# A minibinder for the Bilophila HU family DNA-binding protein

The target was the HU family DNA-binding protein from Bilophila.

Target sequence: MKTSELVKAVAMETGLTVSATEKAVNAVFSAIKKEVGAGGEVKIFKFGTFSVAELGEREGRDPRTGVSVVIPARRRCMYHQGITFKRELNGNGEEKG

Starting binder sequence: MSKKEKKLKLLLAMAKLFKKIAKKTPDKKDAEQAAKAIEKAAKNGNPNPIHALVYYGLLKVALKENGKTGFSKKEQKKLKKQADAIMKEFMDS

Structure prediction before any mutation:
């Protein structure tokens, strides 16, 4: 599913126009990126949490040349699945009723 | 008031903010349609928190558009605070 297809699906679910939905979706993801980039978390009810993890400096190899290089400390965006979404994904019996 | 009833009331508060924006924006059609969509969601009695996040995102975008909203910077800041408070209360289980 590409971004445009996601926007159309969200527009259908929310009753918003496709144009308005695109603006809203972009604003949501921009806000998540800004908060995570500032070292904060974004917890989304019944979905999960976006956060940042700090990865330490380590030694690696350039795969093209084989030369040893230092891989600097870096940050990675992490997503931690919430219990509600985990249950939905694994077919909890409550969804079958 | 139940948690569901409180969330439905908060959706209607978002719709009221869109109606206020519609009165002062040249692109009032989008704001009016958003208010109607949110009111319909409230009448259906299913306060979906992901949908509320999308409505909130659109509300924030609509309030951020300078020069086209007809609101002063002070009014925009006040309305943004109201939107943030509604959303915080909505997500506060």
């Amino acid at each position: 599913m590409k971004t445009s297809e996601l926007v159309k699906a969200v527009a259908m679910e929310t009753g918003l126009t496709v144009s308005a939905t695109e603006k809203a979706v972009n604003a949501v993801f921009s806000a998540i990126k800004k908060e995570v980039g500032a070292g904060g978390e974004v917890k989304i009810f019944k979905f999960g949490t976006f956060s940042v993890a700090e990865l330490g400096e380590r030694e690696g190899r350039d795969p093209r040349t084989g030369v040893s290089v230092v891989i600097p400390a870096r940050r990675r965006c992490m997503y931690h699945q919430g219990i509600t979404f985990k249950r939905e994904l694994n077919g909890n019996g409550e969804e079958k009723g | 008031m139940s948690k569901k009833e409180k969330k439905l009331k908060l959706l209607l508060a978002m719709a009221k903010l869109f109606k206020k924006i519609a009165k002062k924006t040249p692109d009032k059609k989008d704001a009016e349609q958003a208010a109607k969509a949110i009111e319909k969601a409230a009448k259906n009695g299913n306060p979906n928190p992901i949908h509320a996040l999308v409505y909130y995102g659109l509300l924030k975008v609509a309030l951020k558009e300078n020069g086209k909203t007809g609101f002063s910077k002070k009014e925009q800041k006040k309305l943004k605070k109201q939107a943030d408070a509604i959303m915080k209360e909505f997500m506060d289980s």

Every structure described here, and every gain, loss or lack of change in binding, was computed rather than measured.

## Variant 1

With valine in place of Ile50, phenylalanine in place of Tyr55 and aspartate in place of Glu65, the binder's predicted affinity fell. Tyr55 had hydrogen-bonded to the backbone of target Thr14, and Glu65 had formed a salt bridge with target Lys23. No reliable pose emerged, but removing the hydroxyl and shortening the acid may have disrupted these links.

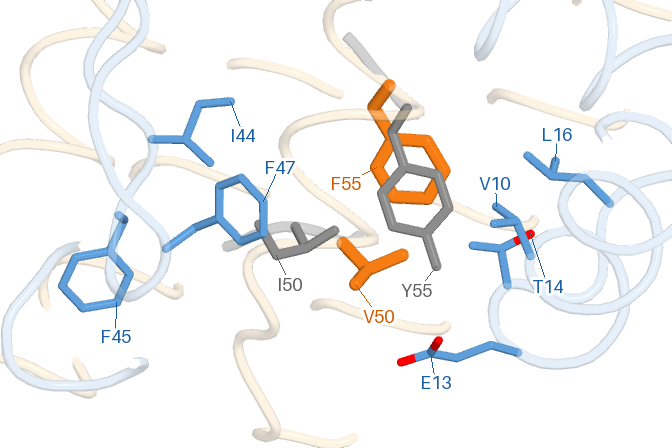
Phenylalanine 55 and valine 50 near target Thr14, Leu16 and Phe45, with old side chains gray, new ones orange and target residues blue. Dashes in these pictures mark polar contacts in a single prediction; a bond that most other predictions lack is treated as absent in the text.

## Variant 2

Lysine in place of both Gln33 and His51, with phenylalanine in place of Leu58, left predicted binding about the same. Lys33 touched target Thr17, Lys51 hydrogen-bonded to target Glu13, and binder Asp27 and Asp30 gained polar contacts. Packing lost between position 51 and target Thr14, and between position 58 and target Leu16, perhaps offset these additions. The starting design was kept.

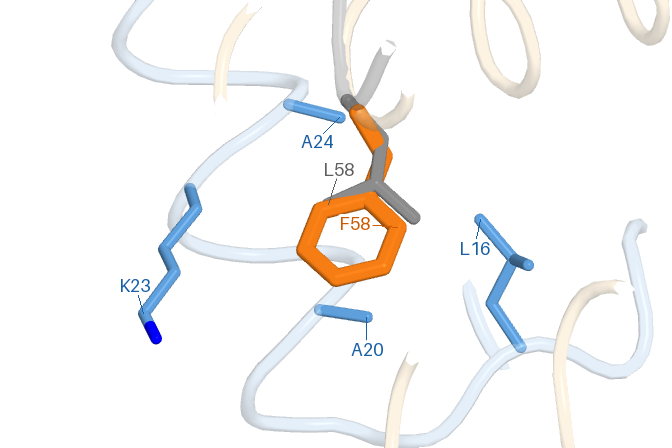
Phenylalanine in place of Leu58, near target Leu16, Ala20 and Lys23.

## Variant 3

The outcome of phenylalanine in place of Leu53, tyrosine in place of Glu65 and arginine in place of Met91 was a predicted loss of binding. The complex could not be modelled confidently. Phenylalanine may have crowded target Val28, where leucine had rested, and tyrosine lacked the charge to pair with target Lys23.

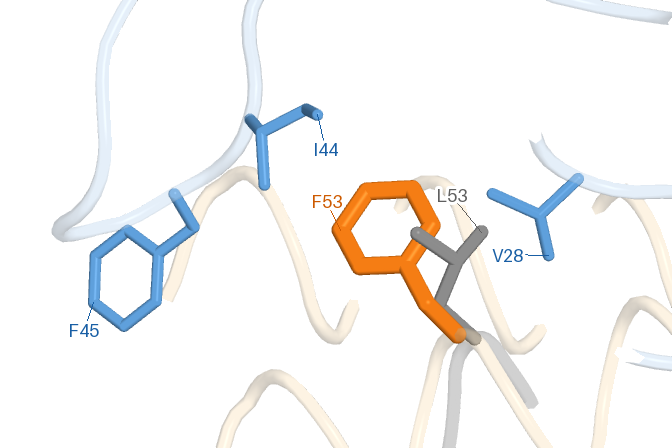
Phenylalanine in place of Leu53, near target Val28, Ile44 and Phe45.

## Variant 4

Leucine in place of Ala37 and aspartate in place of Leu58 pushed predicted binding downward. Ala37 had sat against target Gly15, and Leu58 against target Leu16 and Ala20. The new pose was uncertain, but a charge probably suited that nonpolar patch poorly.

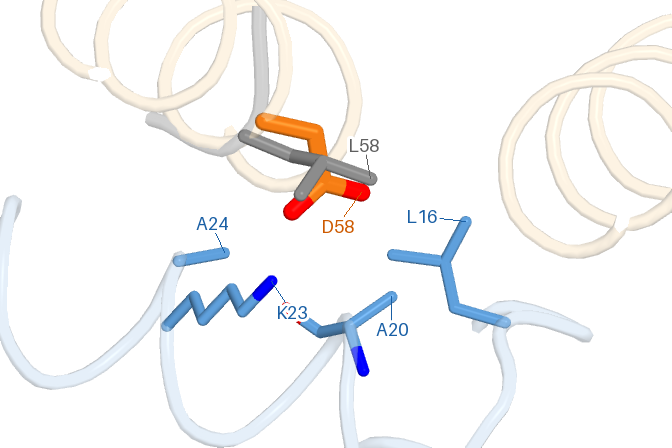
Aspartate in place of Leu58, overlaid on the earlier pose near target Leu16 and Ala20.

## Variant 5

With aspartate in place of Pro47 and tyrosine in place of both Ile50 and Leu58, predicted affinity rose sharply. This became the best design so far. In the binder's third helix, Ile50 had only grazed target Ile44 and Phe45, whereas Tyr50 packed against both and hydrogen-bonded to the backbone of target Phe45 and Lys46. Tyr58 lay along target Ala20, Lys23 and Ala24, while loop position 47 still made no lasting contact.

Binder Asp27 also gained a salt bridge to target Lys23, and binder Asp30 a hydrogen bond to target Thr17. Both had appeared in variant 2 without net benefit, so the tyrosines seemed the likelier explanation, although no mutation was tested alone.

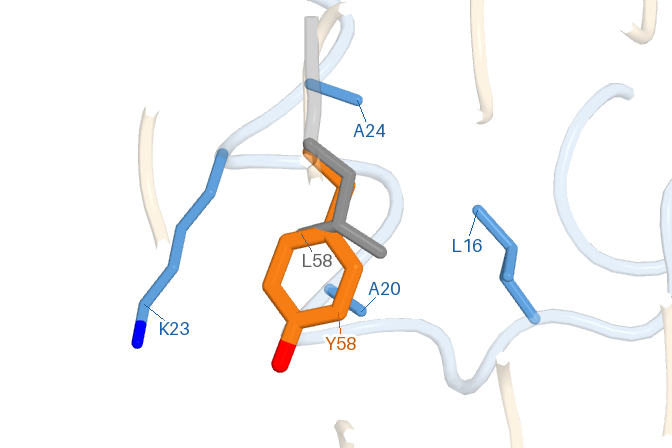
Tyrosine in place of Leu58, near target Ala20, Lys23 and Ala24.

## Variant 6

Tyrosine in place of Asp30 and isoleucine in place of Ala37, both in the second helix, made predicted binding far weaker than in variant 5. Ile37 reached target Leu16, but Tyr30 lost the aspartate's hydrogen bonds to target Thr17 and Ser19. Binder Asp27 and Gln33 lost contacts too, suggesting that extra packing could not replace this polar network.

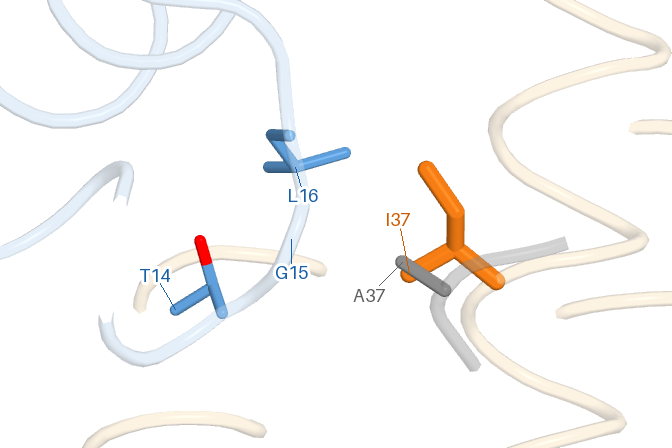
Isoleucine in place of Ala37, near target Thr14, Gly15 and Leu16.

## Variant 7

The outcome of leucine in place of Val54 and threonine in place of Tyr55 was a large predicted loss of binding, with no dependable pose. Val54 had fitted against target Val10 and Thr14. Leucine may have been too long there, and threonine too short to reproduce tyrosine's hydrogen bond.

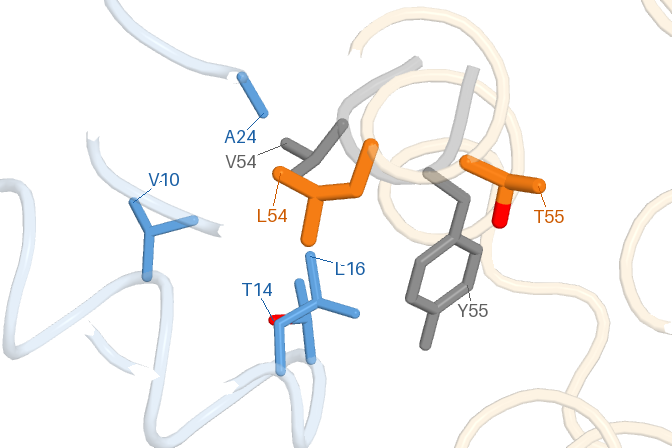
Leucine 54 and threonine 55, overlaid on the earlier pose near target Val10, Thr14 and Leu16.

## Variant 8

Alanine in place of Tyr50 and threonine in place of Val61 drove expected binding down. Thr61 still touched target Lys23, but Ala50 gave up the contacts with target Ile44, Phe45 and Lys46. The missing tyrosine was therefore the more likely cause.

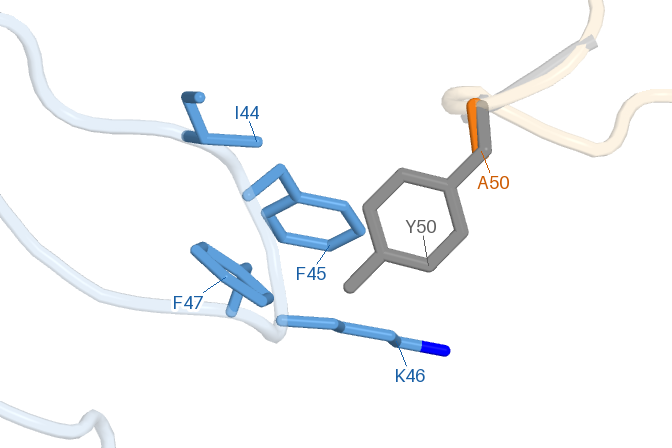
Alanine in place of Tyr50, near target Ile44, Phe45 and Lys46.

## Variant 9

With valine in place of Asp30 and phenylalanine in place of Tyr55, computed affinity dropped steeply. The binder could not be placed reliably. Both mutations removed hydrogen-bonding groups, which plausibly cost the links to target Thr14, Thr17 and Ser19.

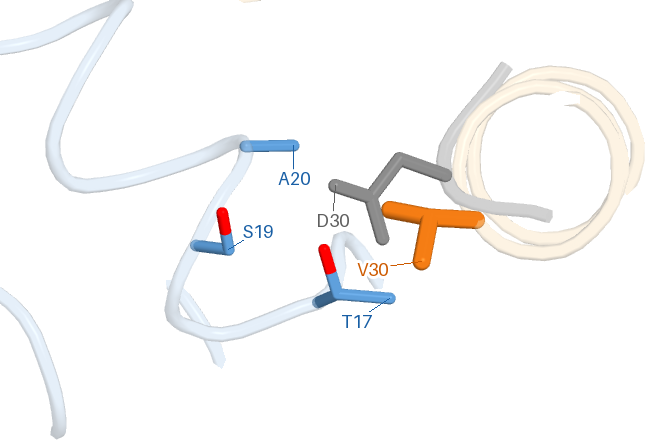
Valine in place of Asp30, overlaid on the earlier pose near target Thr17 and Ser19.

## Variant 10

Asparagine in place of His51 and histidine in place of Tyr55 made modelled binding weaker. His55 preserved the hydrogen bond to the backbone of target Thr14 but no longer packed against that residue, and Asn51 lost the hydrogen bond to target Glu13. Packing also slipped at target Val28 and Ile44, suggesting a looser fit.

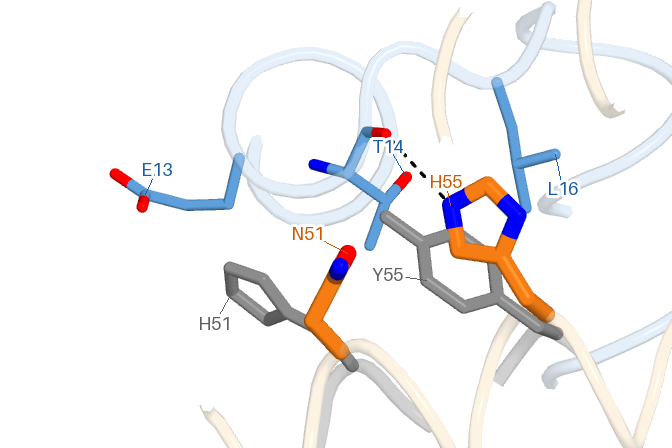
Histidine 55 and asparagine 51 near target Glu13, Thr14 and Leu16.

## Variant 11

The result of lysine in place of Ala13, leucine in place of Tyr50 and isoleucine in place of His51 was a predicted loss of binding. Binder position 13 made no stable contact before or after. Leu50 merely brushed target Ile44 and Phe47, and Ile51 touched target Glu13 without a hydrogen bond. Nonpolar bulk apparently substituted poorly for rings bearing polar groups.

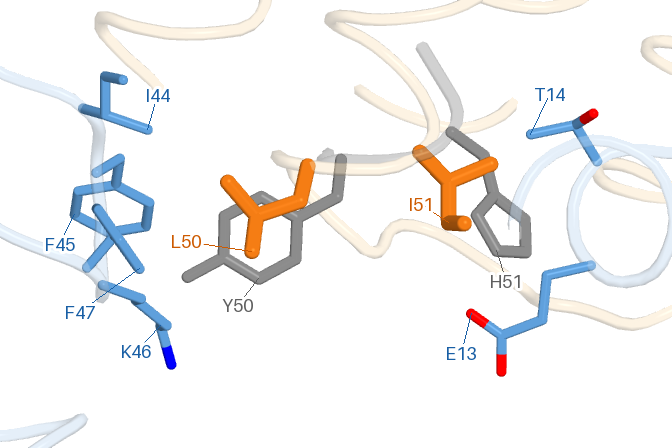
Leucine 50 and isoleucine 51 near target Glu13, Ile44 and Phe45.

## Variant 12

Alanine in place of Gly57 and isoleucine in place of Leu63 pushed predicted binding upward, making this the best design so far. Ala57 settled against target Ala24, which glycine had scarcely reached, while position 63 stayed out of steady contact. The added methyl may have filled a gap and stabilized the helix, outweighing lost packing at target Ile44 and Val28, though Ile63 could have helped indirectly.

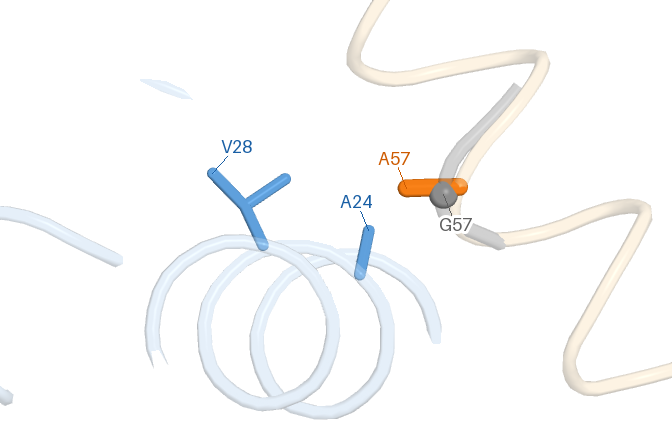
Alanine in place of Gly57, near target Ala24 and Val28.

## Variant 13

With lysine in place of Tyr58 and tryptophan in place of Val61, predicted affinity fell far below that of variant 12. Both original residues had leaned on target Lys23. Charge repulsion and crowding were possible causes, but there was no trustworthy pose to inspect.

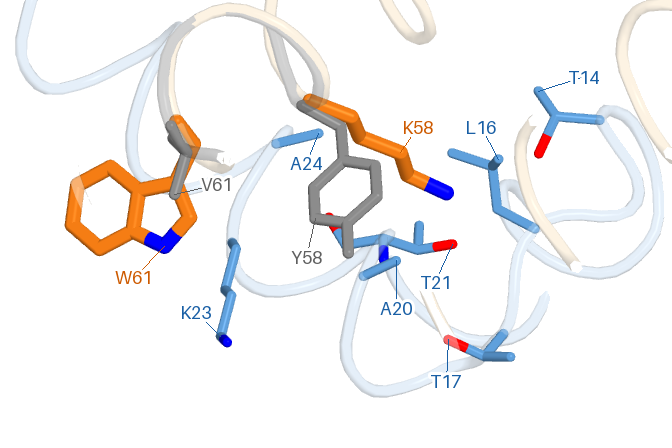
Tryptophan 61 and lysine 58, overlaid on the earlier pose near target Ala20 and Lys23.

## Variant 14

Tyrosine in place of both Pro49 and Glu65, with tryptophan in place of Val54, made computed binding much weaker and left the pose unresolved. Pro49 had rested on target Phe45. Added bulk there or beside target Val10 could have interfered, as could losing the salt bridge to target Lys23.

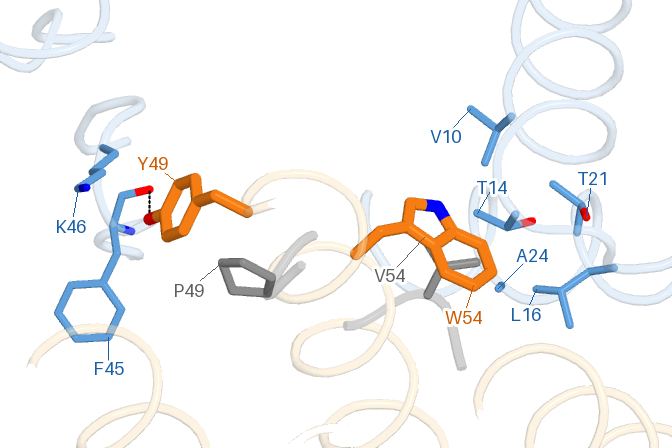
Tryptophan 54 and tyrosine 49 near target Val10, Thr14 and Phe45.

## Variant 15

The outcome of histidine in place of Gln33 and threonine in place of Tyr55 was a large loss of predicted binding. His33 retained the hydrogen bond to the backbone of target Gly15. Thr55, however, lost target Thr14 and hardly reached target Leu16, making it the likelier cause.

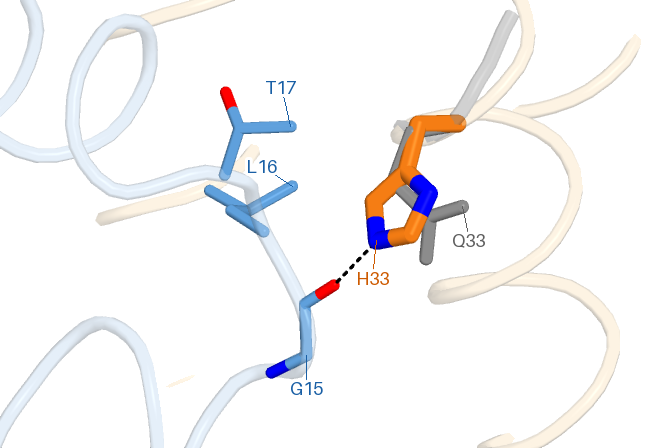
Histidine in place of Gln33, near target Gly15, Leu16 and Thr17.

## Variant 16

Phenylalanine in place of Asp30 and leucine in place of Ala37 pushed expected binding far down, with no convincing pose. As in variant 6, an aromatic ring replaced the acid that had bonded to target Thr17 and Ser19, and a larger residue replaced the alanine facing target Gly15. Either could have contributed.

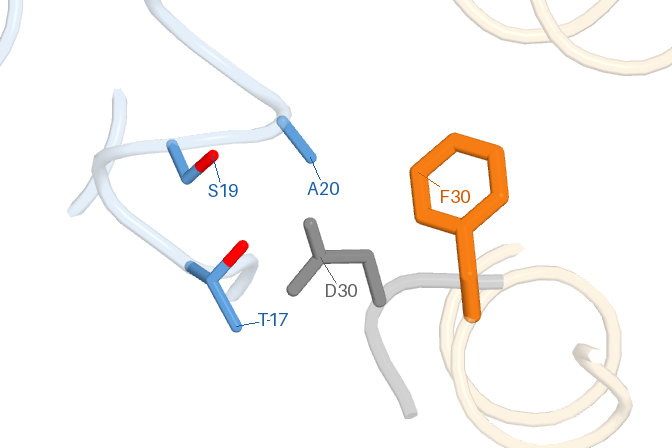
Phenylalanine in place of Asp30, near target Thr17, Ser19 and Ala20.

## What the predictions favored

Variant 12 was the best overall, with far better predicted binding than the start. It carried Asp47, Tyr50 and Tyr58 from variant 5, plus Ala57 and Ile63.

Final binder sequence: MSKKEKKLKLLLAMAKLFKKIAKKTPDKKDAEQAAKAIEKAAKNGNDNPYHALVYYAYLKVAIKENGKTGFSKKEQKKLKKQADAIMKEFMDS

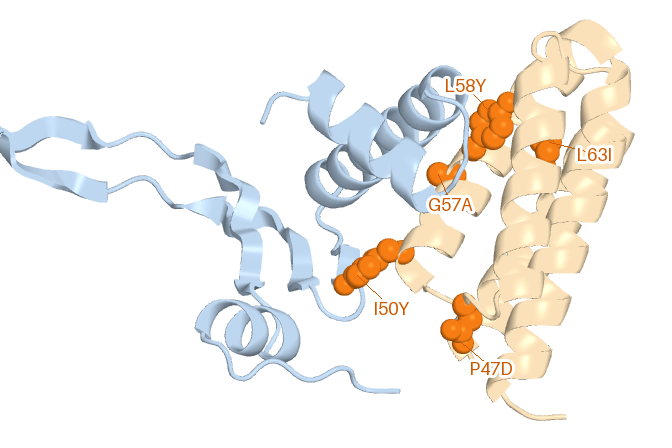
The final complex, with the target pale blue, the binder pale orange and side chains that differ from the start as orange spheres.

The predictions favored a third helix combining tyrosines with small nonpolar residues. Binder Tyr50 and Tyr55 joined packing with hydrogen bonds to the target backbone, and Tyr58 covered target Ala20 and Lys23. Compact Val54, Ala57 and Val61 fitted against the target's helices. Around them, the favored design kept polar partners: Asp30 for target Thr17 and Ser19, His51 for target Glu13, and Asp27 and Glu65 for target Lys23.

The changes to avoid, all inferred from combined mutations, were replacing binder Tyr50 or Tyr55, removing the acid at 30, altering Glu65, placing a charge at 58, and adding bulk at 37, 54 or 61.